The target is an SH3 domain-containing protein from Xanthomonadaceae.

Target sequence: MLATPVYETEVEAAYAGAINRPEPRPIAALRQGETVRVVDDAHGKDYWVCRVRKADGQTGWVPCLSLDFRAR

Starting antibody Fv, numbered sequentially along each chain: VH: EVQLQQSGPELVKPGASVKISCKASGYTFTDYWMNWVKQSPEKSLEWIGEMLVDTELITYNQNFKAKATLTVDQSSSTAYMQLKSLTSEDSAVYYCARRKPGWDSDPTPGMDVWGTGTTVTVSS VL: DIQMTQSPASLSASVGATVTITCRTSENVDNKLAWYQQRQGKSPQLLVYAASNLADGVPSRFSGSGSGTQYSLKINSLQSEDVARYYCQHYRFSTLTFGGGTQLEIK

Here is the predicted structure of the unmutated complex.
């Protein structure tokens, strides 16, 4: 079962995939197939990260490529 | 009643491994982070790492990444920590402790329930 | 890594006194700071989380305060049962680090 780590900040989510940096500590995880709404995003030279909101209103940051945008 | 019951004391030889158990009861085991903490004979507390039980996502303290391995058995509500290549410096009391995950919630909780402790003594 | 400096290392006070234990961090921990009590031979117990929130069942004579890099645990009307070792702990995004502890005694 795959899970997507959720981070408190944009910068932590961006560093999650970065080479030569300590792995940031996630605050939570999303299960595969869990529905979220993208409410913000940010990208730089080597990253694209999304702020997501769960049905219960909680938010956090994930790599945007970890999301399945095709869920209707 | 929420409880974390740990396995009994261990007397082990240098170079060996030990696996400590932490059995949870009285709450939904998969809703929480499970943390592990070392308390040395000098009474300092050191965080070893944590696992989000539902997803088994782990974060280690870098200082313990080569020493400790965290696992769970979700079906028995039991967390484990294995310590390898033991030396006298690993002699300590080890605790498990749960912590509620906090997305963007405010305020975020600390470690609200601690296990009973497991004393590991590495013989000289 | 965030450095934690807890002071004093030990203190002794009379029943009824007010005592304050401080915890200084090398970086802003954004109120993600907890206080724990550990009585001799027992597991630690959570006293305060998020700098100032009392954990369930903790007597109101305990209080936490502070922000940024400086935090305090205050014990009013000290009682004999408060003899214990007290630890601060930050849990800001990088790591979870404990202070060195403060031993409280009754004189």
């Amino acid at each position: 079962m795959l899970a997507t780590p959720v981070y408190e900040t944009e910068v932590e989510a961006a560093y999650a995939g970065a080479i030569n940096r300590p792995e940031p500590r996630p605050i939570a995880a999303l299960r595969q197939g869990e529905t979220v709404r993208v409410v913000d995003d940010a990208h730089g030279k080597d990253y694209w990260v999304c702020r997501v909101r769960k049905a219960d209103g909680q938010t956090g940051w994930v790599p945007c490529l970890s999301l399945d945008f095709r869920a209707r | 009643e929420v409880q974390l019951q740990q396995s009994g004391p261990e007397l082990v030889k240098p170079g060996a491994s030990v696996k400590i158990s932490c059995k949870a009861s009285g709450y939904t085991f998969t809703d929480y982070w499970m943390n592990w903490v070392k308390q040395s004979p000098e009474k300092s507390l050191e965080w070893i790492g944590e696992m989000l039980v539902d997803t088994e996502l782990i974060t280690y303290n870098q200082n313990f990444k080569a020493k400790a391995t965290l696992t769970v058995d979700q079906s028995s509500s039991t967390a484990y920590m294995q310590l390898k290549s033991l030396t006298s410096e690993d002699s300590a009391v080890y605790y498990c402790a749960r912590r509620k995950p906090g997305w963007d919630s405010d305020p975020t909780p600390g470690m609200d329930v601690w296990g009973t402790g497991t004393t590991v003594t590495v013989s000289s | 890594d965030i450095q934690m400096t807890q002071s004093p290392a030990s203190l002794s006070a009379s029943v009824g006194a007010t005592v304050t234990i401080t915890c200084r961090t090398s970086e802003n921990v954004d109120n993600k700071l907890a206080w724990y009590q550990q009585r001799q031979g027992k597991s630690p117990q959570l006293l305060v989380y998020a700098a100032s929130n009392l954990a369930d069942g903790v007597p109101s004579r305990f209080s936490g305060s502070g922000s940024g890099t400086q935090y305090s645990l205050k014990i009013n009307s000290l009682q004999s049962e408060d003899v214990a070792r007290y630890y601060c702990q930050h849990y800001r995004f990088s790591t979870l680090t404990f202070g060195g502890g403060t031993q409280l005694e009754i004189k």

Every statement about binding here rests on computed structures and their computed ranking, not on measurement.

## Round 1: Heavy-chain position 54

Heavy-chain Asp54, in CDR-H2, forms a salt bridge with target Arg31 and is changed to Glu. The variant is predicted to bind worse, so the starting design remains the running best. No reliable complex emerges. Since Glu keeps the charge, its extra length may be the problem.

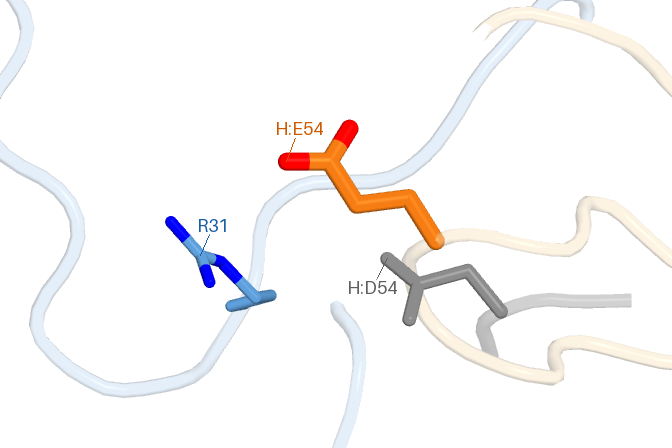
Heavy-chain Asp54 to Glu beside target Arg31, with the old side chain gray, the new one orange and target residues blue. Only one of the repeated predictions is pictured each time, with dashes for its possible hydrogen bonds; the discussion ignores those that don't recur across predictions.

## Round 2: Heavy-chain position 103

Heavy-chain Trp103 to Asn replaces a CDR-H3 ring that lies against target Val6, Ala28, Leu30, Lys54, Gln58 and Thr59. This design is predicted to bind far more tightly and becomes the running best.

Asn hydrogen-bonds to target Thr59, including its backbone, and neighboring heavy-chain Gly102 gains a backbone hydrogen bond with target Ile27. A small polar residue probably lets the loop settle against the target's backbone, which the bulky ring may have hindered.

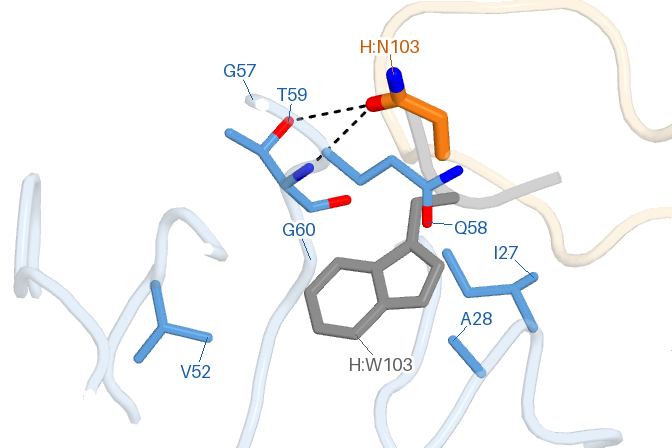
Heavy-chain Trp103 to Asn, with target Ile27, Ala28, Gln58 and Thr59.

## Round 3: Heavy-chain 33 and 108, light-chain 96

The substitutions are heavy-chain Trp33 to Val, heavy-chain Thr108 to Arg and light-chain Leu96 to Ile. Trp33, in CDR-H1, rests on target Pro26 and Ile27 and hydrogen-bonds to the latter's backbone. Thr108 grazes target Glu8, Arg25 and Ile27, while Leu96 only brushes Arg25.

Together they are predicted to be very harmful and are dropped. The modelled complex is too uncertain to read. Val cannot supply the indole's hydrogen bond, and the new Arg could repel target Arg25, but neither effect is isolated.

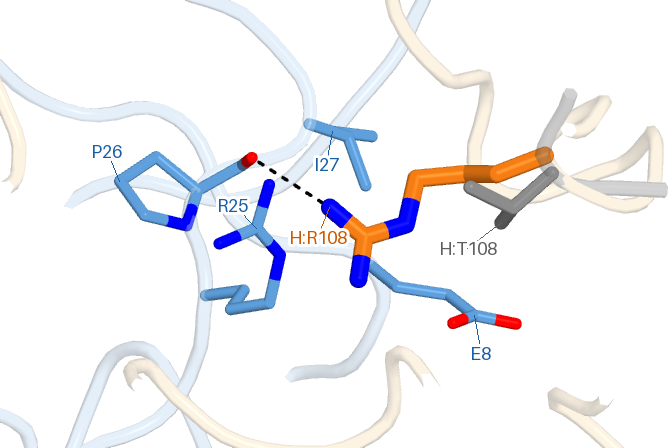
Heavy-chain Thr108 to Arg, with target Glu8, Arg25, Pro26 and Ile27.

## Round 4: Light-chain position 94

Light-chain Ser94 to Thr adds a methyl group to a CDR-L3 residue that touches target Glu23 and shares a backbone hydrogen bond with it. The result is predicted to bind more weakly and is set aside. Thr keeps both contacts and adds a backbone hydrogen bond to target Arg25, whose packing shifts from heavy-chain Arg99 to light-chain Leu96. These changes do not clearly explain the decline.

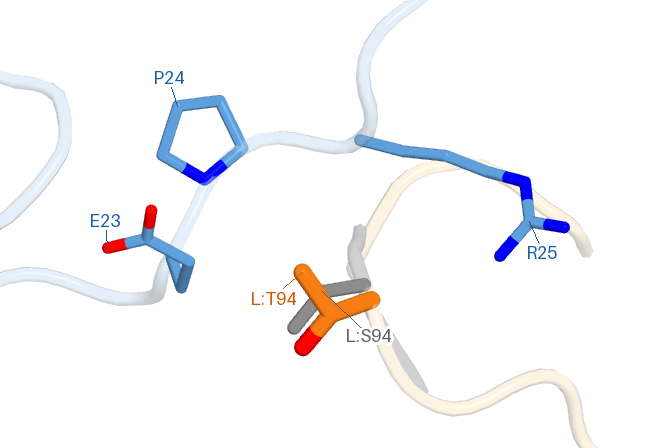
Light-chain Ser94 to Thr, with target Glu23, Pro24 and Arg25.

## Round 5: Heavy-chain position 104

Heavy-chain Asp104, in CDR-H3, is changed to Tyr. The Asp forms a salt bridge with target Arg51, hydrogen-bonds to target Thr59 and Trp61, pairs backbones with Thr59, and packs against Glu8, Thr59 and Gly60.

The variant is predicted to bind much worse, and Asp stays. No dependable binding geometry is found. A large neutral ring probably cannot stand in for a compact carboxylate with several polar partners.

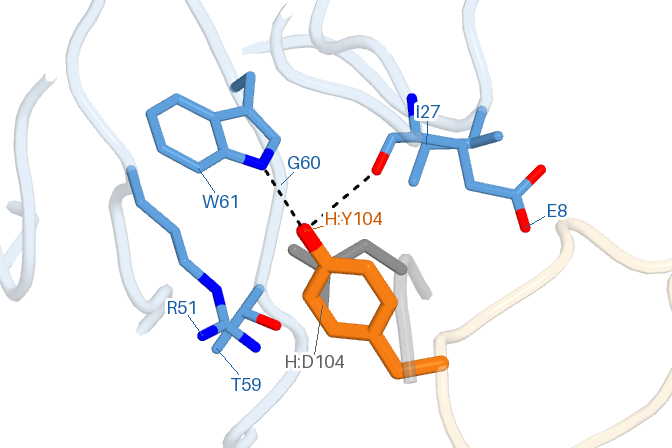
Heavy-chain Asp104 to Tyr, with target Glu8, Arg51, Thr59 and Trp61.

## Round 6: Heavy-chain 56 and 99, light-chain 94

This round combines heavy-chain Glu56 to Arg, heavy-chain Arg99 to Gln and light-chain Ser94 to Thr. Glu56 has no consistent target partner, Arg99 presses against the like-charged target Arg25, and Ser94 contacts target Glu23 as before. The combination is predicted to bind better, and all three substitutions enter the running best.

Gln99 hydrogen-bonds to target Arg25, Arg56 finds no lasting partner, and Thr94 keeps the Glu23 contacts. Heavy-chain Pro101 gains packing on target Ala28, while heavy-chain Asn103 loses a hydrogen bond to target Thr59. Relief of charge repulsion is a plausible reason, especially as Thr94 alone was unfavorable, but Gln99 is not tested by itself.

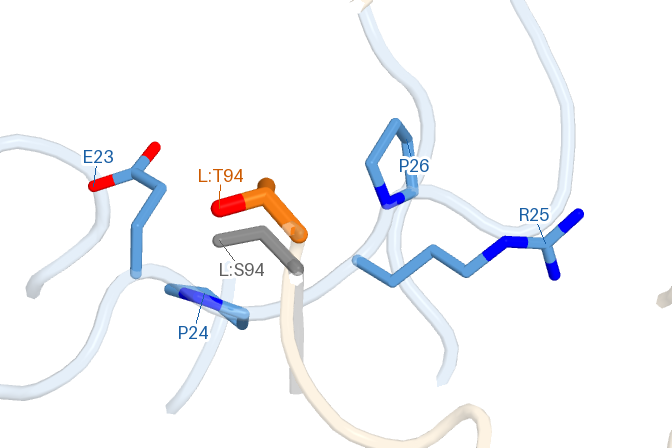
Light-chain Ser94 to Thr, with target Glu23, Pro24, Arg25 and Pro26.

## Round 7: Heavy-chain 33 and 99, light-chain 92

Heavy-chain Trp33 to Phe comes with heavy-chain Gln99 to Glu and light-chain Arg92 to Ile. Trp33 touches target Pro26 and hydrogen-bonds to the Ile27 backbone. Gln99 hydrogen-bonds to target Arg25, and Arg92, in CDR-L3, pairs backbones with that same residue.

This set is predicted to bind far more weakly and is discarded. Glu99 forms a salt bridge with target Arg25, and Ile92 keeps the backbone bond, but Phe33 merely packs on target Ile27. Losing the indole's hydrogen bond or the charge at light-chain 92 may outweigh the new salt bridge.

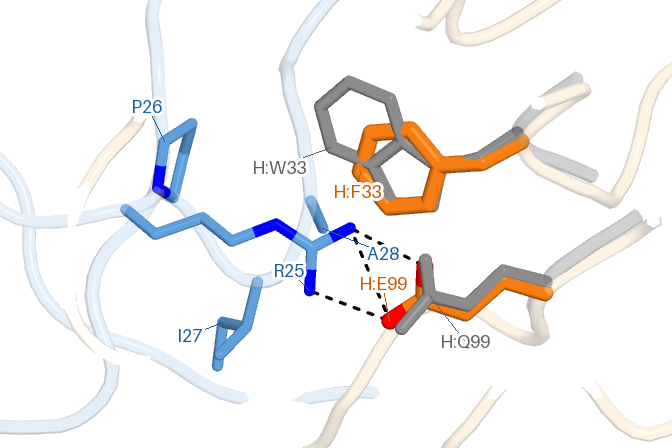
Heavy-chain Trp33 to Phe and Gln99 to Glu, with target Arg25, Pro26, Ile27 and Ala28.

## Round 8: Heavy-chain 55 and 104, light-chain 92

Here the substitutions are heavy-chain Thr55 to Val, heavy-chain Asp104 to His and light-chain Arg92 to Val. Thr55, in CDR-H2, lies against target Ala29 and Arg31, Asp104 links target Arg51, Thr59 and Trp61, and Arg92 has its backbone bond to target Arg25. The trio is predicted to be strongly harmful, leaving the running best unchanged.

Val55 touches target Ala3 and Arg31, and Val92 preserves the backbone bond. His104 hydrogen-bonds to target Arg51 and still pairs backbones with Thr59, but the salt bridge and the Trp61 bond disappear. That loss probably contributes, though any of the three changes could.

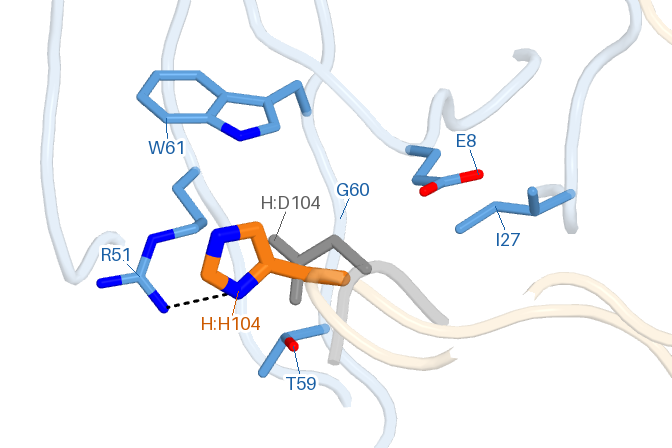
Heavy-chain Asp104 to His, with target Arg51, Thr59, Gly60 and Trp61.

## Round 9: Light-chain position 95

Light-chain Thr95 to Pro alters a CDR-L3 residue with no regular target contact. The substitution is predicted to be helpful and joins the running best.

Pro makes no steady contact either. Elsewhere, heavy-chain Trp33 gains packing on target Ala28 and heavy-chain Leu57 on target Pro5, while light-chain Thr94 stops packing on target Glu23. Proline restricts the backbone, so it may hold the loop in a shape that suits the wider interface.

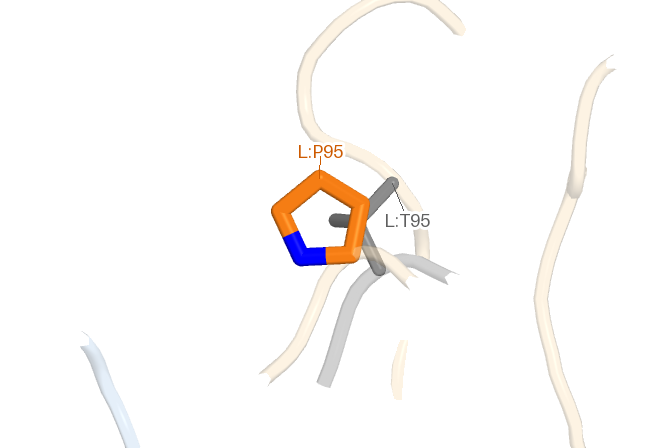
Light-chain Thr95 to Pro, with no target residue near enough to be drawn.

## Round 10: Heavy-chain 55 and 104, light-chain 92

Heavy-chain Thr55, heavy-chain Asp104 and light-chain Arg92 each change to Ser. Thr55 now touches target Ala3, Ala29 and Arg31, Asp104 holds its network around target Arg51, and Arg92 pairs backbones with target Arg25. The design is predicted to bind worse and is not kept.

Ser55 scarcely reaches its three neighbors, while Ser92 retains the backbone bond. Ser104 hydrogen-bonds to target Arg51 and Thr59 but lacks the salt bridge and the Trp61 bond. Thinner packing and lost charges are both plausible causes.

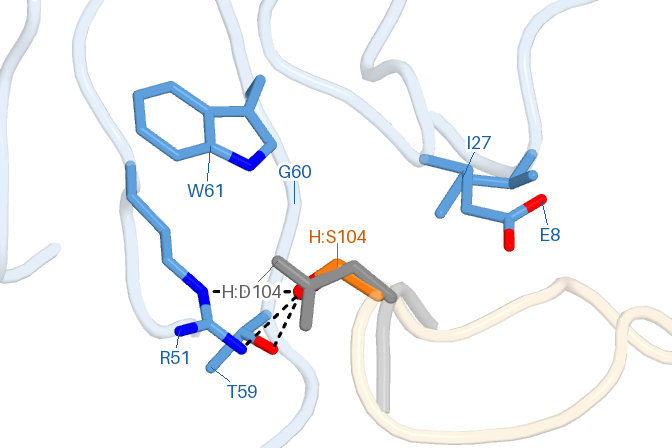
Heavy-chain Asp104 to Ser, with target Glu8, Arg51, Thr59 and Trp61.

## Round 11: Light-chain position 94

Light-chain Thr94, which pairs backbones with target Glu23 and leans on Arg25, is changed to Tyr. This is predicted to be harmless but no improvement, so Thr remains. Tyr keeps both contacts and also reaches target Pro26, while heavy-chain Trp33 loses touch with target Ala28. There seems to be room for a ring here, without any net benefit.

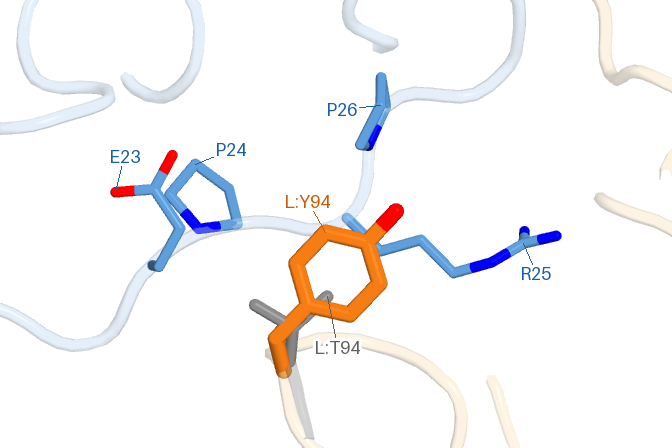
Light-chain Thr94 to Tyr, with target Glu23, Pro24, Arg25 and Pro26.

## Round 12: Light-chain position 92

Light-chain Arg92 to Tyr is tried alone, at a residue whose only steady contact is its backbone bond with target Arg25. The variant is predicted to bind much more weakly, and Arg is retained.

Tyr keeps that bond and packs against target Glu12, while heavy-chain Trp33 again loses target Ala28. Arg may offer a longer-range attraction to acidic Glu12. This would fit the Ile, Val and Ser variants too, although those came with other substitutions.

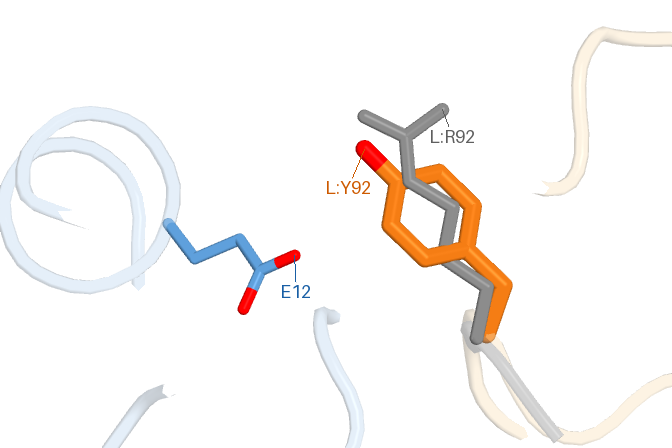
Light-chain Arg92 to Tyr beside target Glu12.

## Round 13: Heavy-chain position 57

Heavy-chain Leu57 to Pro replaces a CDR-H2 side chain resting on target Pro5 and Ala29. It is predicted to be highly harmful and is rejected.

Pro touches only target Ala3. Heavy-chain Leu52 loses target Ala28, heavy-chain Thr55 loses target Ala29, and heavy-chain Trp33 no longer hydrogen-bonds to target Ile27. Such widespread losses suggest that proline distorts the loop as well as shortening the side chain.

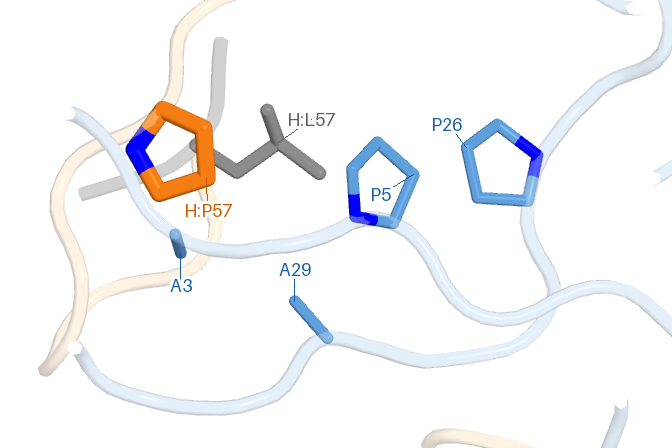
Heavy-chain Leu57 to Pro, with target Ala3, Pro5, Pro26 and Ala29.

## Round 14: Light-chain position 96

Light-chain Leu96, in CDR-L3, sits against target Arg25 and is changed to Met. The variant is predicted to bind about as well, and the running best keeps Leu. Met makes the same contact, suggesting that either hydrophobic side chain can support the arginine.

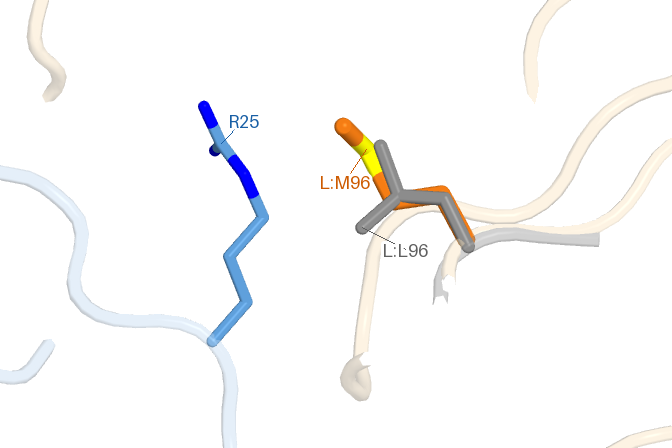
Light-chain Leu96 to Met beside target Arg25.

## Round 15: Heavy-chain position 55

Heavy-chain Thr55 to Ile enlarges a residue touching target Ala3, Ala29 and Arg31. The design is predicted to bind worse, so Thr stays. Ile keeps all three contacts, but heavy-chain Leu57 loses target Pro5. The extra bulk may displace its neighbor, and the unsuccessful combinations containing Val or Ser are consistent with a preference for both Thr's size and its hydroxyl.

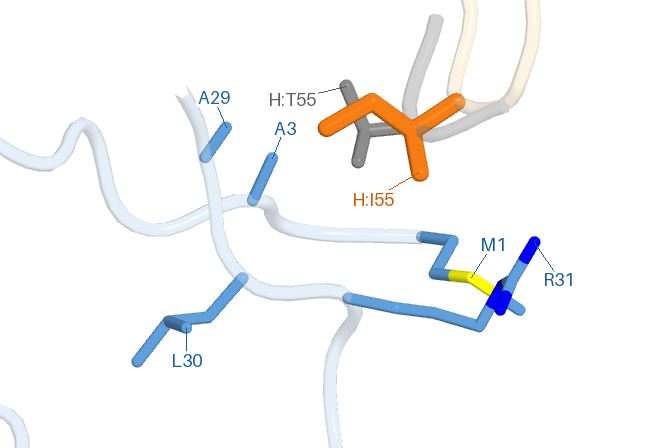
Heavy-chain Thr55 to Ile, with target Ala3, Ala29, Leu30 and Arg31.

## The resulting design

The overall best is the design from round 9, which has a confidently modelled interface and is predicted to bind far better than the start. It carries heavy-chain Glu56 to Arg, Arg99 to Gln and Trp103 to Asn, plus light-chain Ser94 to Thr and Thr95 to Pro.

Final sequence: VH: EVQLQQSGPELVKPGASVKISCKASGYTFTDYWMNWVKQSPEKSLEWIGEMLVDTRLITYNQNFKAKATLTVDQSSSTAYMQLKSLTSEDSAVYYCARQKPGNDSDPTPGMDVWGTGTTVTVSS VL: DIQMTQSPASLSASVGATVTITCRTSENVDNKLAWYQQRQGKSPQLLVYAASNLADGVPSRFSGSGSGTQYSLKINSLQSEDVARYYCQHYRFTPLTFGGGTQLEIK

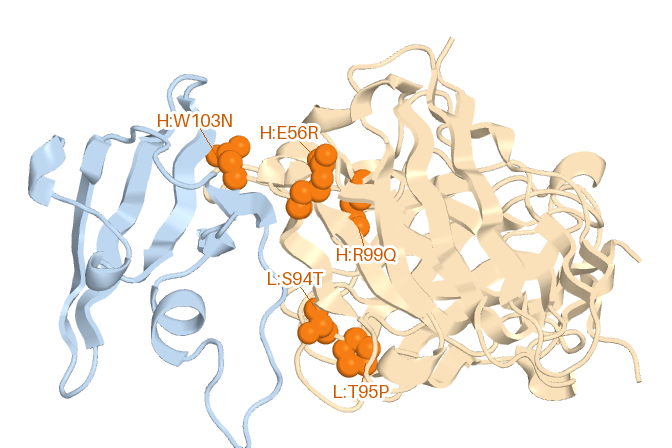
The final complex, with the target pale blue, the binder pale orange and side chains that differ from the start as orange spheres.

## What this target wants

The predictions favor compact polar residues facing target Arg51, Thr59 and Trp61: Asn at heavy-chain 103 and Asp at heavy-chain 104. Around target Arg25, the favored design offers a salt bridge from heavy-chain Glu50, a neutral hydrogen bond from heavy-chain Gln99 and packing from light-chain Leu96, where Met also serves.

Along target Pro26 to Ala29, the predictions favor keeping heavy-chain Trp33, Leu52, Thr55 and Leu57, with the short acid Asp54 meeting target Arg31. In the light chain, they favor Arg92 near target Glu12 and Pro95 within the loop, while Lys32 pairs with target Glu8 and Glu12 in the final model.

They disfavor large rings at heavy-chain 103 and 104, proline at heavy-chain 57, longer side chains at heavy-chain 54 and 55, and probably a positive charge beside target Arg25. Extra contacts alone do not reliably improve predicted binding.